Side-chain replacements in a minibinder against a DUF7352 protein

The target was a DUF7352 domain-containing protein from Halomonadaceae.

Target sequence: MKTILKYRLDASGNDTSLTLTDGFRVVRTEYIPAEKRVHLWVEVPLKAGTPETRVDFRVIASGQPIGDDFGYVGTALDTHAPEAYHVFNRVAEQVAQSSGGDHLVRVA

Starting binder sequence: QISDDEIRDILVSTYRVLRAARTNPSALYSLKRLLRNLFEVEDDDVDEDLGSDADIRRSYERVRARVLRNAAILRARARAQ

The predicted pose of the binder on its target:
Amino acid sequence: MKTILKYRLDASGNDTSLTLTDGFRVVRTEYIPAEKRVHLWVEVPLKAGTPETRVDFRVIASGQPIGDDFGYVGTALDTHAPEAYHVFNRVAEQVAQSSGGDHLVRVA
Amino acid sequence: QISDDEIRDILVSTYRVLRAARTNPSALYSLKRLLRNLFEVEDDDVDEDLGSDADIRRSYERVRARVLRNAAILRARARAQ
Repeated sequence: MKTILKYRLDASGNDTSLTLTDGFRVVRTEYIPAEKRVHLWVEVPLKAGTPETRVDFRVIASGQPIGDDFGYVGTALDTHAPEAYHVFNRVAEQVAQSSGGDHLVRVA
Repeated sequence: QISDDEIRDILVSTYRVLRAARTNPSALYSLKRLLRNLFEVEDDDVDEDLGSDADIRRSYERVRARVLRNAAILRARARAQ
């Protein structure tokens, strides 16, 4: 089973660190002018035994530089101005393997 | 029919999303929808005070209790049909 989760990213050039399940896929980006943020929709596996990955997301405007260690994710257009915000990510680390969450689901 | 594996998957995913929501509160929107659709958990049952590890655990335990209770109700309802 899988679902789509929604996250917010800073559009200020700072990194947003998210811990996501392996096999995640970004399916959509949108810019929300009132918030000055990019919204991110991410397809994630729900299987309890799936490992997690720490991922850094960065948002840049057109013409801003980004390091070669970042991969392109998507572009969010500002519908109120001639601006585009481009989302990149970089895998920061693999999170330690979980025990499948038995401690979370134990019935009293 | 709701399976024990589905309950486990949702509870682990709930905990993971609650941790993310401490710094990214928008993650709660999709979690609330998932919990409502699968287990009829109300949005108000998701405690959004997530400022500490203890707050996250408290919020998780509330959702866990509702998921387990509502899963039992849904299973009983399905048997009656």

All structures and outcomes described here were computed, and none was measured by experiment.

Applied to the starting design, the first incumbent, leucine in place of Arg64 was predicted to be binding-neutral. This arginine, in the binder's third helix, had hydrogen-bonded to the backbone of target Leu104 and Arg106. Leucine could make no such bonds and only grazed Leu104, which suggested that they contributed little. The incumbent stayed.

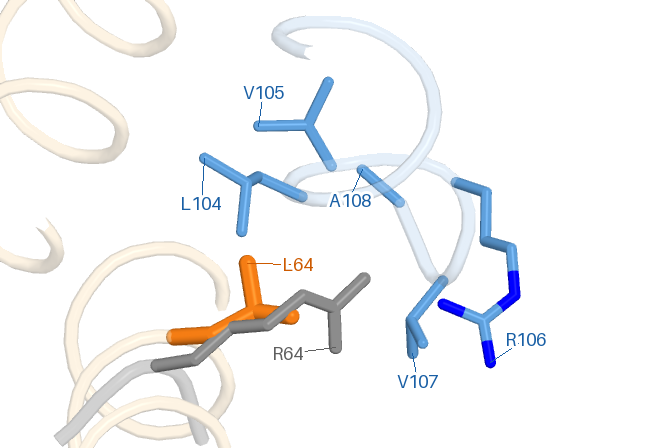
Leucine in place of binder Arg64 near target Leu104, Val105 and Arg106, with the old side chain gray, the new one orange and target residues blue. Throughout, dashed lines are the polar contacts of just the one model drawn; the text goes by what most predictions agree on, which may be fewer bonds.

With histidine in place of Val12, in the first helix, the binder was expected to bind more loosely. Valine had rested against target Ala48, and histidine reached Val105 as well. However, binder Val17 lost target Leu5, and binder Asn24 lost its hold on Tyr7 and Arg8. The larger ring may have shifted the binder at the expense of distant contacts, and it was not kept.

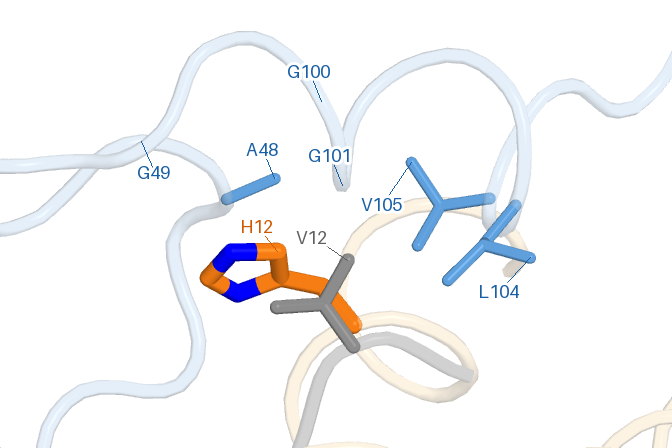
Histidine in place of binder Val12, with target Ala48, Leu104 and Val105.

The variant with phenylalanine in place of Tyr15 and glutamate in place of Arg19 came out as likely far looser than the incumbent. In the first helix, Tyr15 had lain against target Leu104 and Arg19 had formed a salt bridge with target Glu52. The variant could not be placed reliably on the target and was dropped. Repulsion between the new glutamate and Glu52 was plausible, but could not be separated from the loss of the tyrosine hydroxyl.

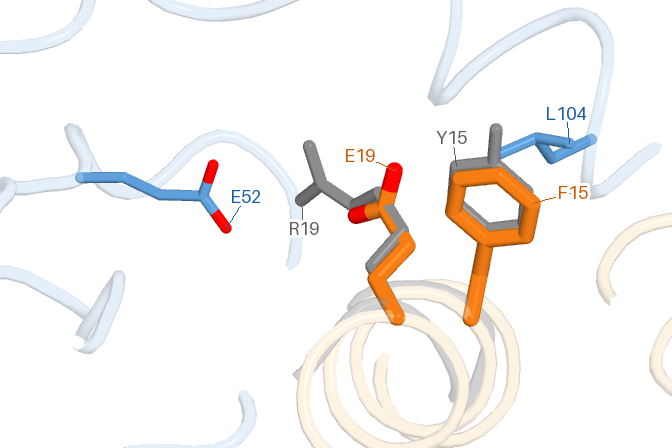
Phenylalanine in place of binder Tyr15 and glutamate in place of Arg19, with target Glu52 and Leu104.

The computed verdict on isoleucine in place of Arg16, together with phenylalanine in place of Tyr60, was greatly reduced binding. Arg16, in the first helix, had paired with target Glu52 and hydrogen-bonded to the backbone of Thr50. Tyr60, in the third, had touched target Leu104 and bonded to its backbone. Neither new side chain could form these polar links, though their shares of the loss were unknown. No trustworthy complex emerged, and the incumbent stood.

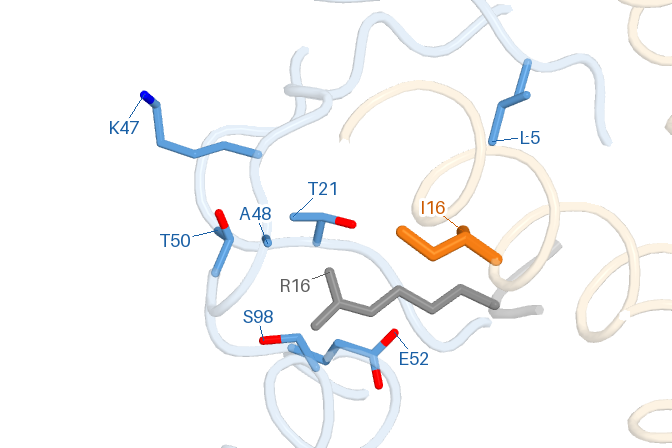
Isoleucine in place of binder Arg16, with target Lys47, Ala48, Thr50 and Glu52.

Given lysine in place of Glu6, glutamate in place of Asp9 and histidine in place of Arg16, the binder was predicted to bind far less strongly. Along the first helix, Glu6 had only brushed target Met1, whereas Asp9 had met Leu46 and Lys47 and bonded to the backbone of Ala48. Histidine, shorter than arginine and mostly neutral, was a poor prospect for pairing with Glu52. With three replacements and no dependable model of the complex, the cause stayed open, and the variant was discarded.

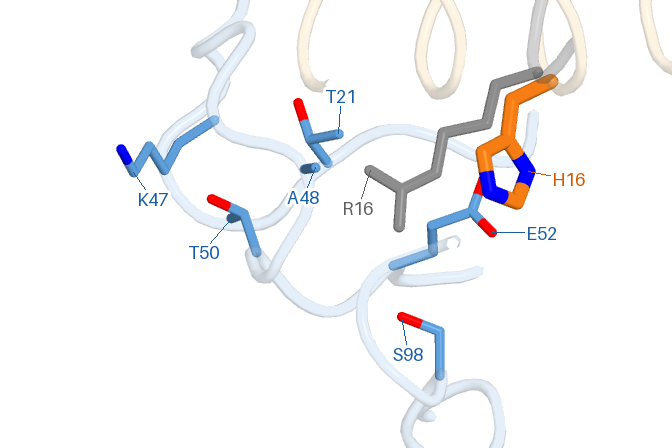
Histidine in place of binder Arg16, laid onto the earlier design's pose, with target Ala48, Thr50 and Glu52.

Applied to the incumbent, glutamate in place of Arg8 and glutamine in place of Asn24 were predicted to favor binding. Binder position 8, in the first helix, exchanged contact with target Val105 for Ala48. In the loop after that helix, glutamine did what asparagine had done, lying against target Tyr7 and Leu18 and bonding to the backbone of target Arg8. Elsewhere, binder Ile7 gained target Val107, while Tyr15 moved from Leu104 to Gly101. These shifts did not show which replacement mattered, and both entered the new incumbent.

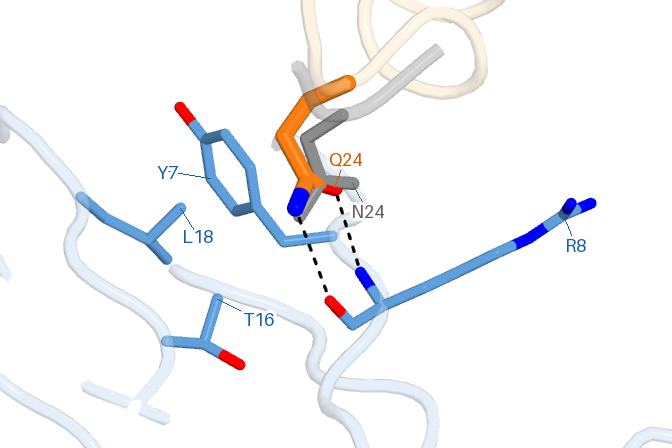
Glutamine in place of binder Asn24, with target Tyr7, Arg8, Thr16 and Leu18.

With asparagine in place of Ser13, histidine in place of Arg19 and methionine in place of Glu61, the binder was expected to bind much more loosely. Ser13 had lightly touched target Leu46, Arg19 had paired with Glu52, and Glu61, in the third helix, had had no lasting target contact. Crowding at position 13 or loss of the salt bridge might have contributed, but the binder's placement was too uncertain to tell. The incumbent was retained.

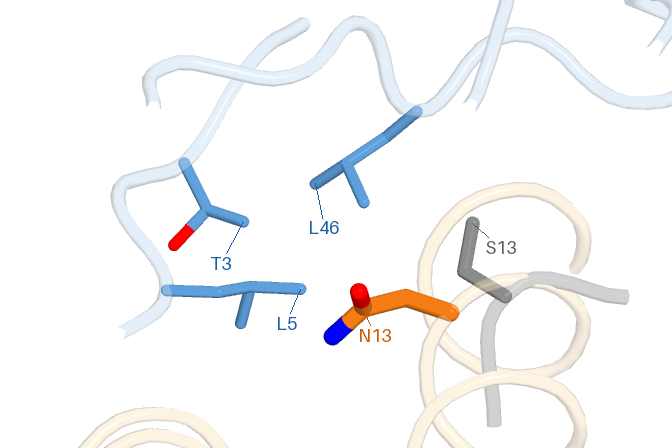
Asparagine in place of binder Ser13, with target Thr3, Leu5 and Leu46.

The variant with aspartate in place of Ser30 came out as likely tighter than the incumbent. Both residues, in the second helix, lay against Leu5 on a target strand, but serine had bonded to the backbone of Ile4 and aspartate bonded to that of Lys6. A carboxylate is a good acceptor for an exposed backbone NH, which may have suited this strand. Binder Arg16 also gained a hydrogen bond to target Thr21. Asp30 was carried forward.

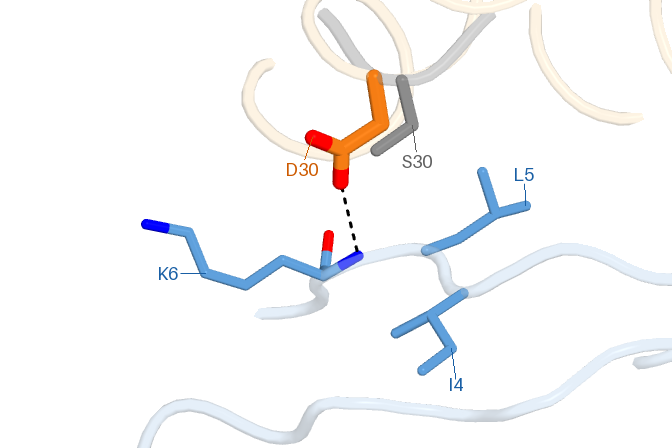
Aspartate in place of binder Ser30, with target Ile4, Leu5 and Lys6.

The computed verdict on histidine in place of Ser26, serine in place of Asp30 and isoleucine in place of Leu38 was sharply reduced binding. All three lay in the second helix. Ser26 and Asp30 had each bonded to the backbone of target Lys6, but histidine turned to target Arg8 and the new serine kept only the contact with Leu5. Isoleucine hardly reached Met1, which leucine had covered. The helix seemed to have loosened its grip at several points, and the variant was set aside.

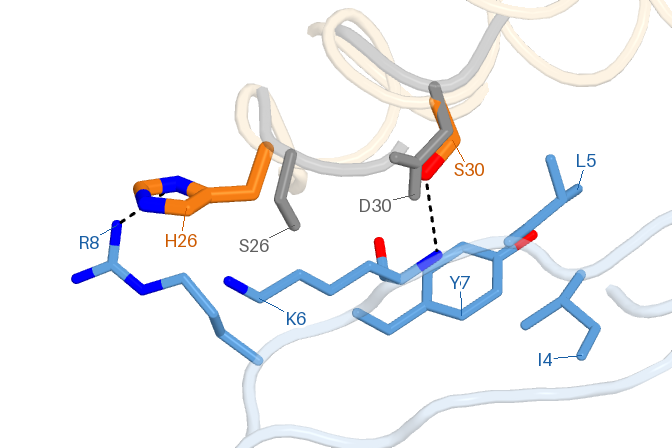
Histidine in place of binder Ser26 and serine in place of Asp30, with the target strand from Ile4 to Arg8.

Given asparagine in place of Gln24, the binder was predicted to bind less strongly. This reversal isolated one of the earlier paired replacements and showed a preference for glutamine in the loop. Both amides touched target Tyr7 and Leu18 and bonded to the backbone of Arg8, so the contacts did not explain the difference. Glutamine's extra methylene may have allowed an easier fit, and Gln24 remained.

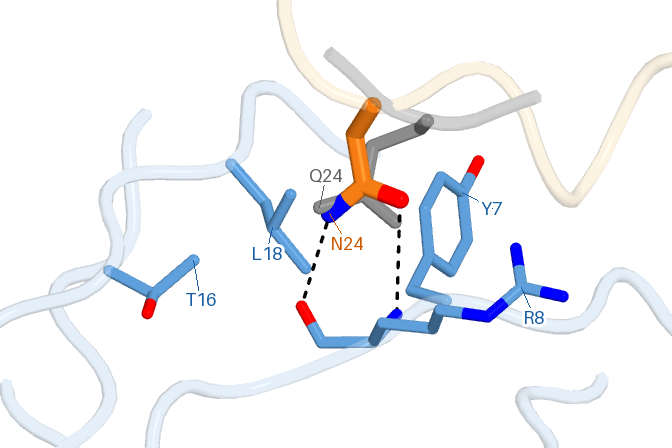
Asparagine in place of binder Gln24, with target Tyr7, Arg8, Thr16 and Leu18.

Applied to the incumbent, proline in place of Leu34 was predicted to disfavor binding heavily. Leucine had rested against target Thr3, and the variant yielded no credible complex. Proline lacks the backbone NH that a helix needs, so distortion of the second helix probably mattered beyond the lost contact. Leucine was kept.

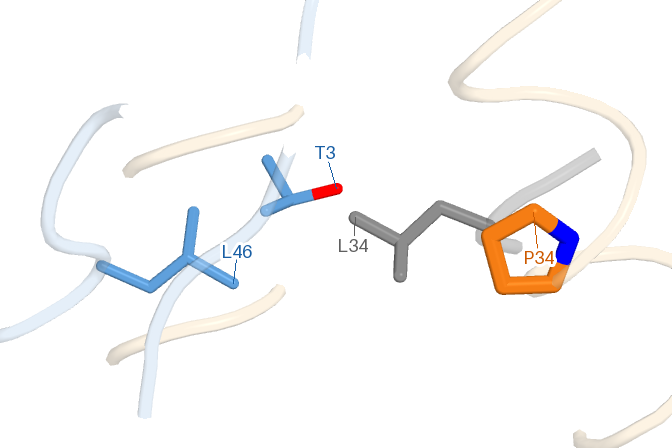
Proline in place of binder Leu34, with target Thr3 and Leu46.

With valine in place of Glu8, the binder was expected to bind more tightly. In the incumbent, glutamate had lain against target Val107. Valine met both Val105 and Val107, a nonpolar patch that presumably preferred a hydrocarbon side chain to a charged one. Binder Asp9 also gained a salt bridge with target Lys47, and binder Ile10 and Leu34 closed onto Leu46. This variant became the incumbent.

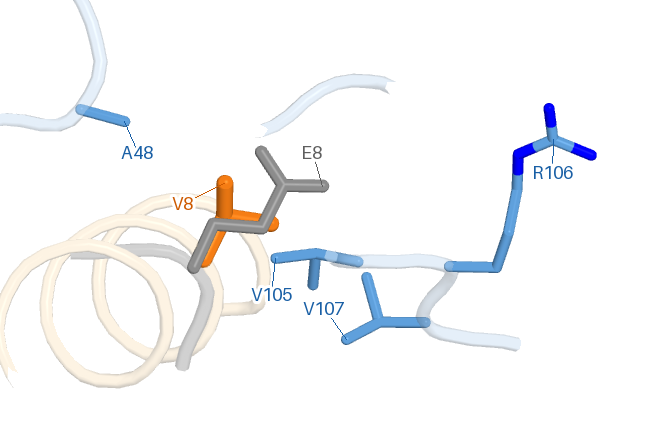
Valine in place of binder Glu8, with target Ala48, Val105 and Val107.

The variant with isoleucine in place of Val17, valine in place of Ala27 and serine in place of Tyr29 came out as likely tighter than the incumbent. In the first helix, isoleucine settled against target Leu5, which valine had scarcely reached. In the second, Val27 lay against target Tyr7, where alanine had made a backbone-to-backbone bond with Lys6. Position 29 had no stable target contact before or after. Better nonpolar filling was a reasonable explanation, though no replacement was tested alone. All three were adopted, despite the loss of the salt bridge between binder Arg19 and target Glu52.

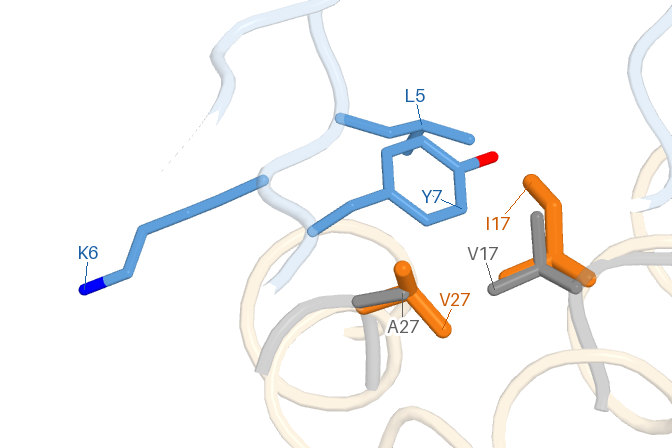
Valine in place of binder Ala27 and isoleucine in place of Val17, with target Leu5, Lys6 and Tyr7.

The computed verdict on isoleucine in place of Leu11, in the first helix, was essentially unchanged binding. Leucine had sat against target Val105, whereas its isomer only skimmed Leu104. The exact shape of this nonpolar contact apparently mattered little, and the incumbent stayed.

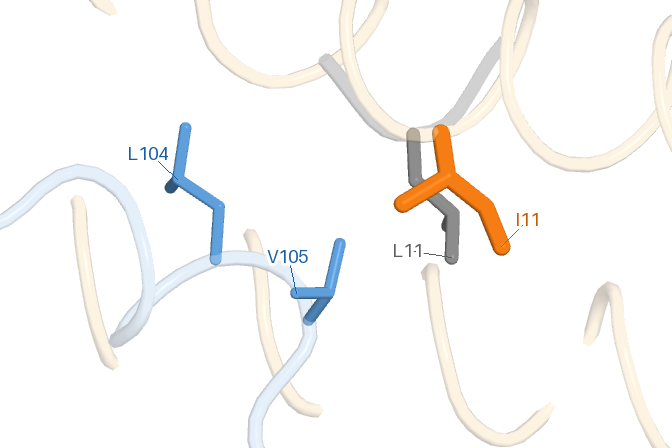
Isoleucine in place of binder Leu11, with target Leu104 and Val105.

Given glutamate in place of Arg64, the binder was predicted to bind about as strongly as before. The bonds to the backbone of target Leu104 and Arg106 gave way to faint contact with Leu104 and Val105, while binder Asp4 and Val8 made contact with Val107. Position 64 had now tolerated positive, nonpolar and negative side chains, so it appeared peripheral. Arginine was retained.

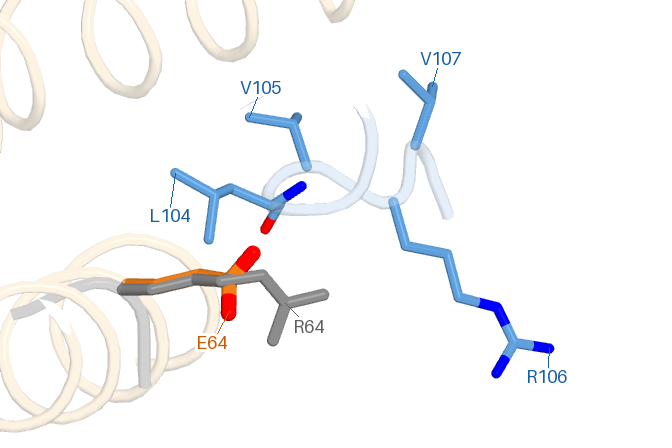
Glutamate in place of binder Arg64, with target Leu104, Val105, Arg106 and Val107.

Applied to the incumbent, glycine in place of Ser13, asparagine in place of Gln24 and serine in place of Asp30 were predicted to disfavor binding. Glycine, which also tends to destabilize helices, gave up serine's contact with target Leu46. Asparagine kept Tyr7 and the bond to Arg8 but lost Leu18. Ser30 preserved both the Leu5 contact and the bond to Lys6, so that bond alone could not account for aspartate's earlier advantage. The outcome agreed with the single replacements at positions 24 and 30, and the variant was not adopted.

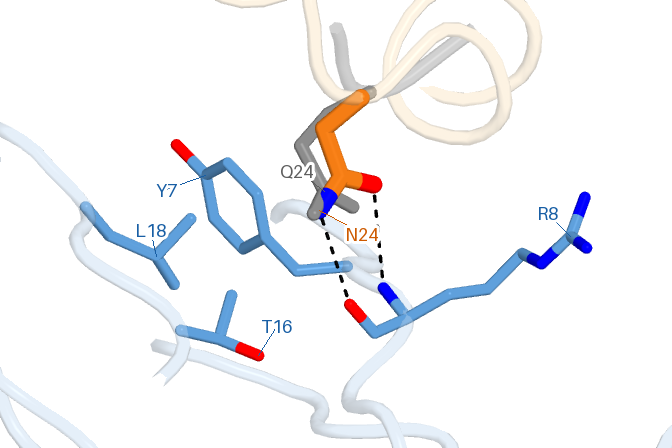
Asparagine in place of binder Gln24, with target Tyr7, Arg8, Thr16 and Leu18.

The best design overall therefore carried Val8, Ile17, Gln24, Val27, Ser29 and Asp30. Its interface was modelled with confidence, and it was predicted to bind far better than the starting design.

Final binder sequence: QISDDEIVDILVSTYRILRAARTQPSVLSDLKRLLRNLFEVEDDDVDEDLGSDADIRRSYERVRARVLRNAAILRARARAQ

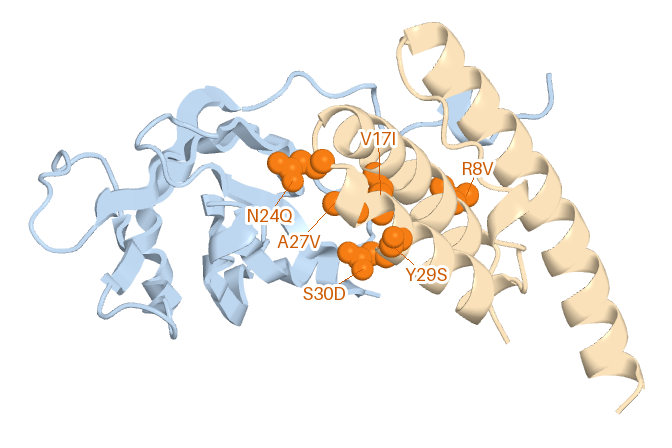
The final complex, with the target pale blue, the binder pale orange and the side chains that differ from the start as orange spheres.

Along the target strand from Leu5 to Arg8, the predictions favored polar groups for the backbone and nonpolar groups for the side chains. The clearest preferences were glutamine over asparagine at binder position 24 and aspartate over serine at 30, with Ser26 also bonding to the strand. Ile17 and Val27 covered target Leu5 and Tyr7, although their support came only as part of a group.

Elsewhere, the predictions favored compact nonpolar residues, with valine at binder position 8 against target Val105 and valine at 12 against Ala48. Binder Ile10, Leu34 and Leu38 covered target Met1 and Leu46. Asp9 and Arg16 supplied charges complementary to target Lys47 and Glu52, and Tyr15 and Tyr60 met Leu104. These four looked worth keeping, though each was replaced only in combination. Position 64 was permissive, and position 11 accepted leucine or isoleucine. The predictions argued against histidine at 12, proline at 34, and combinations that stripped the polar links from Arg16 and Tyr60 or from Ser26 and Asp30.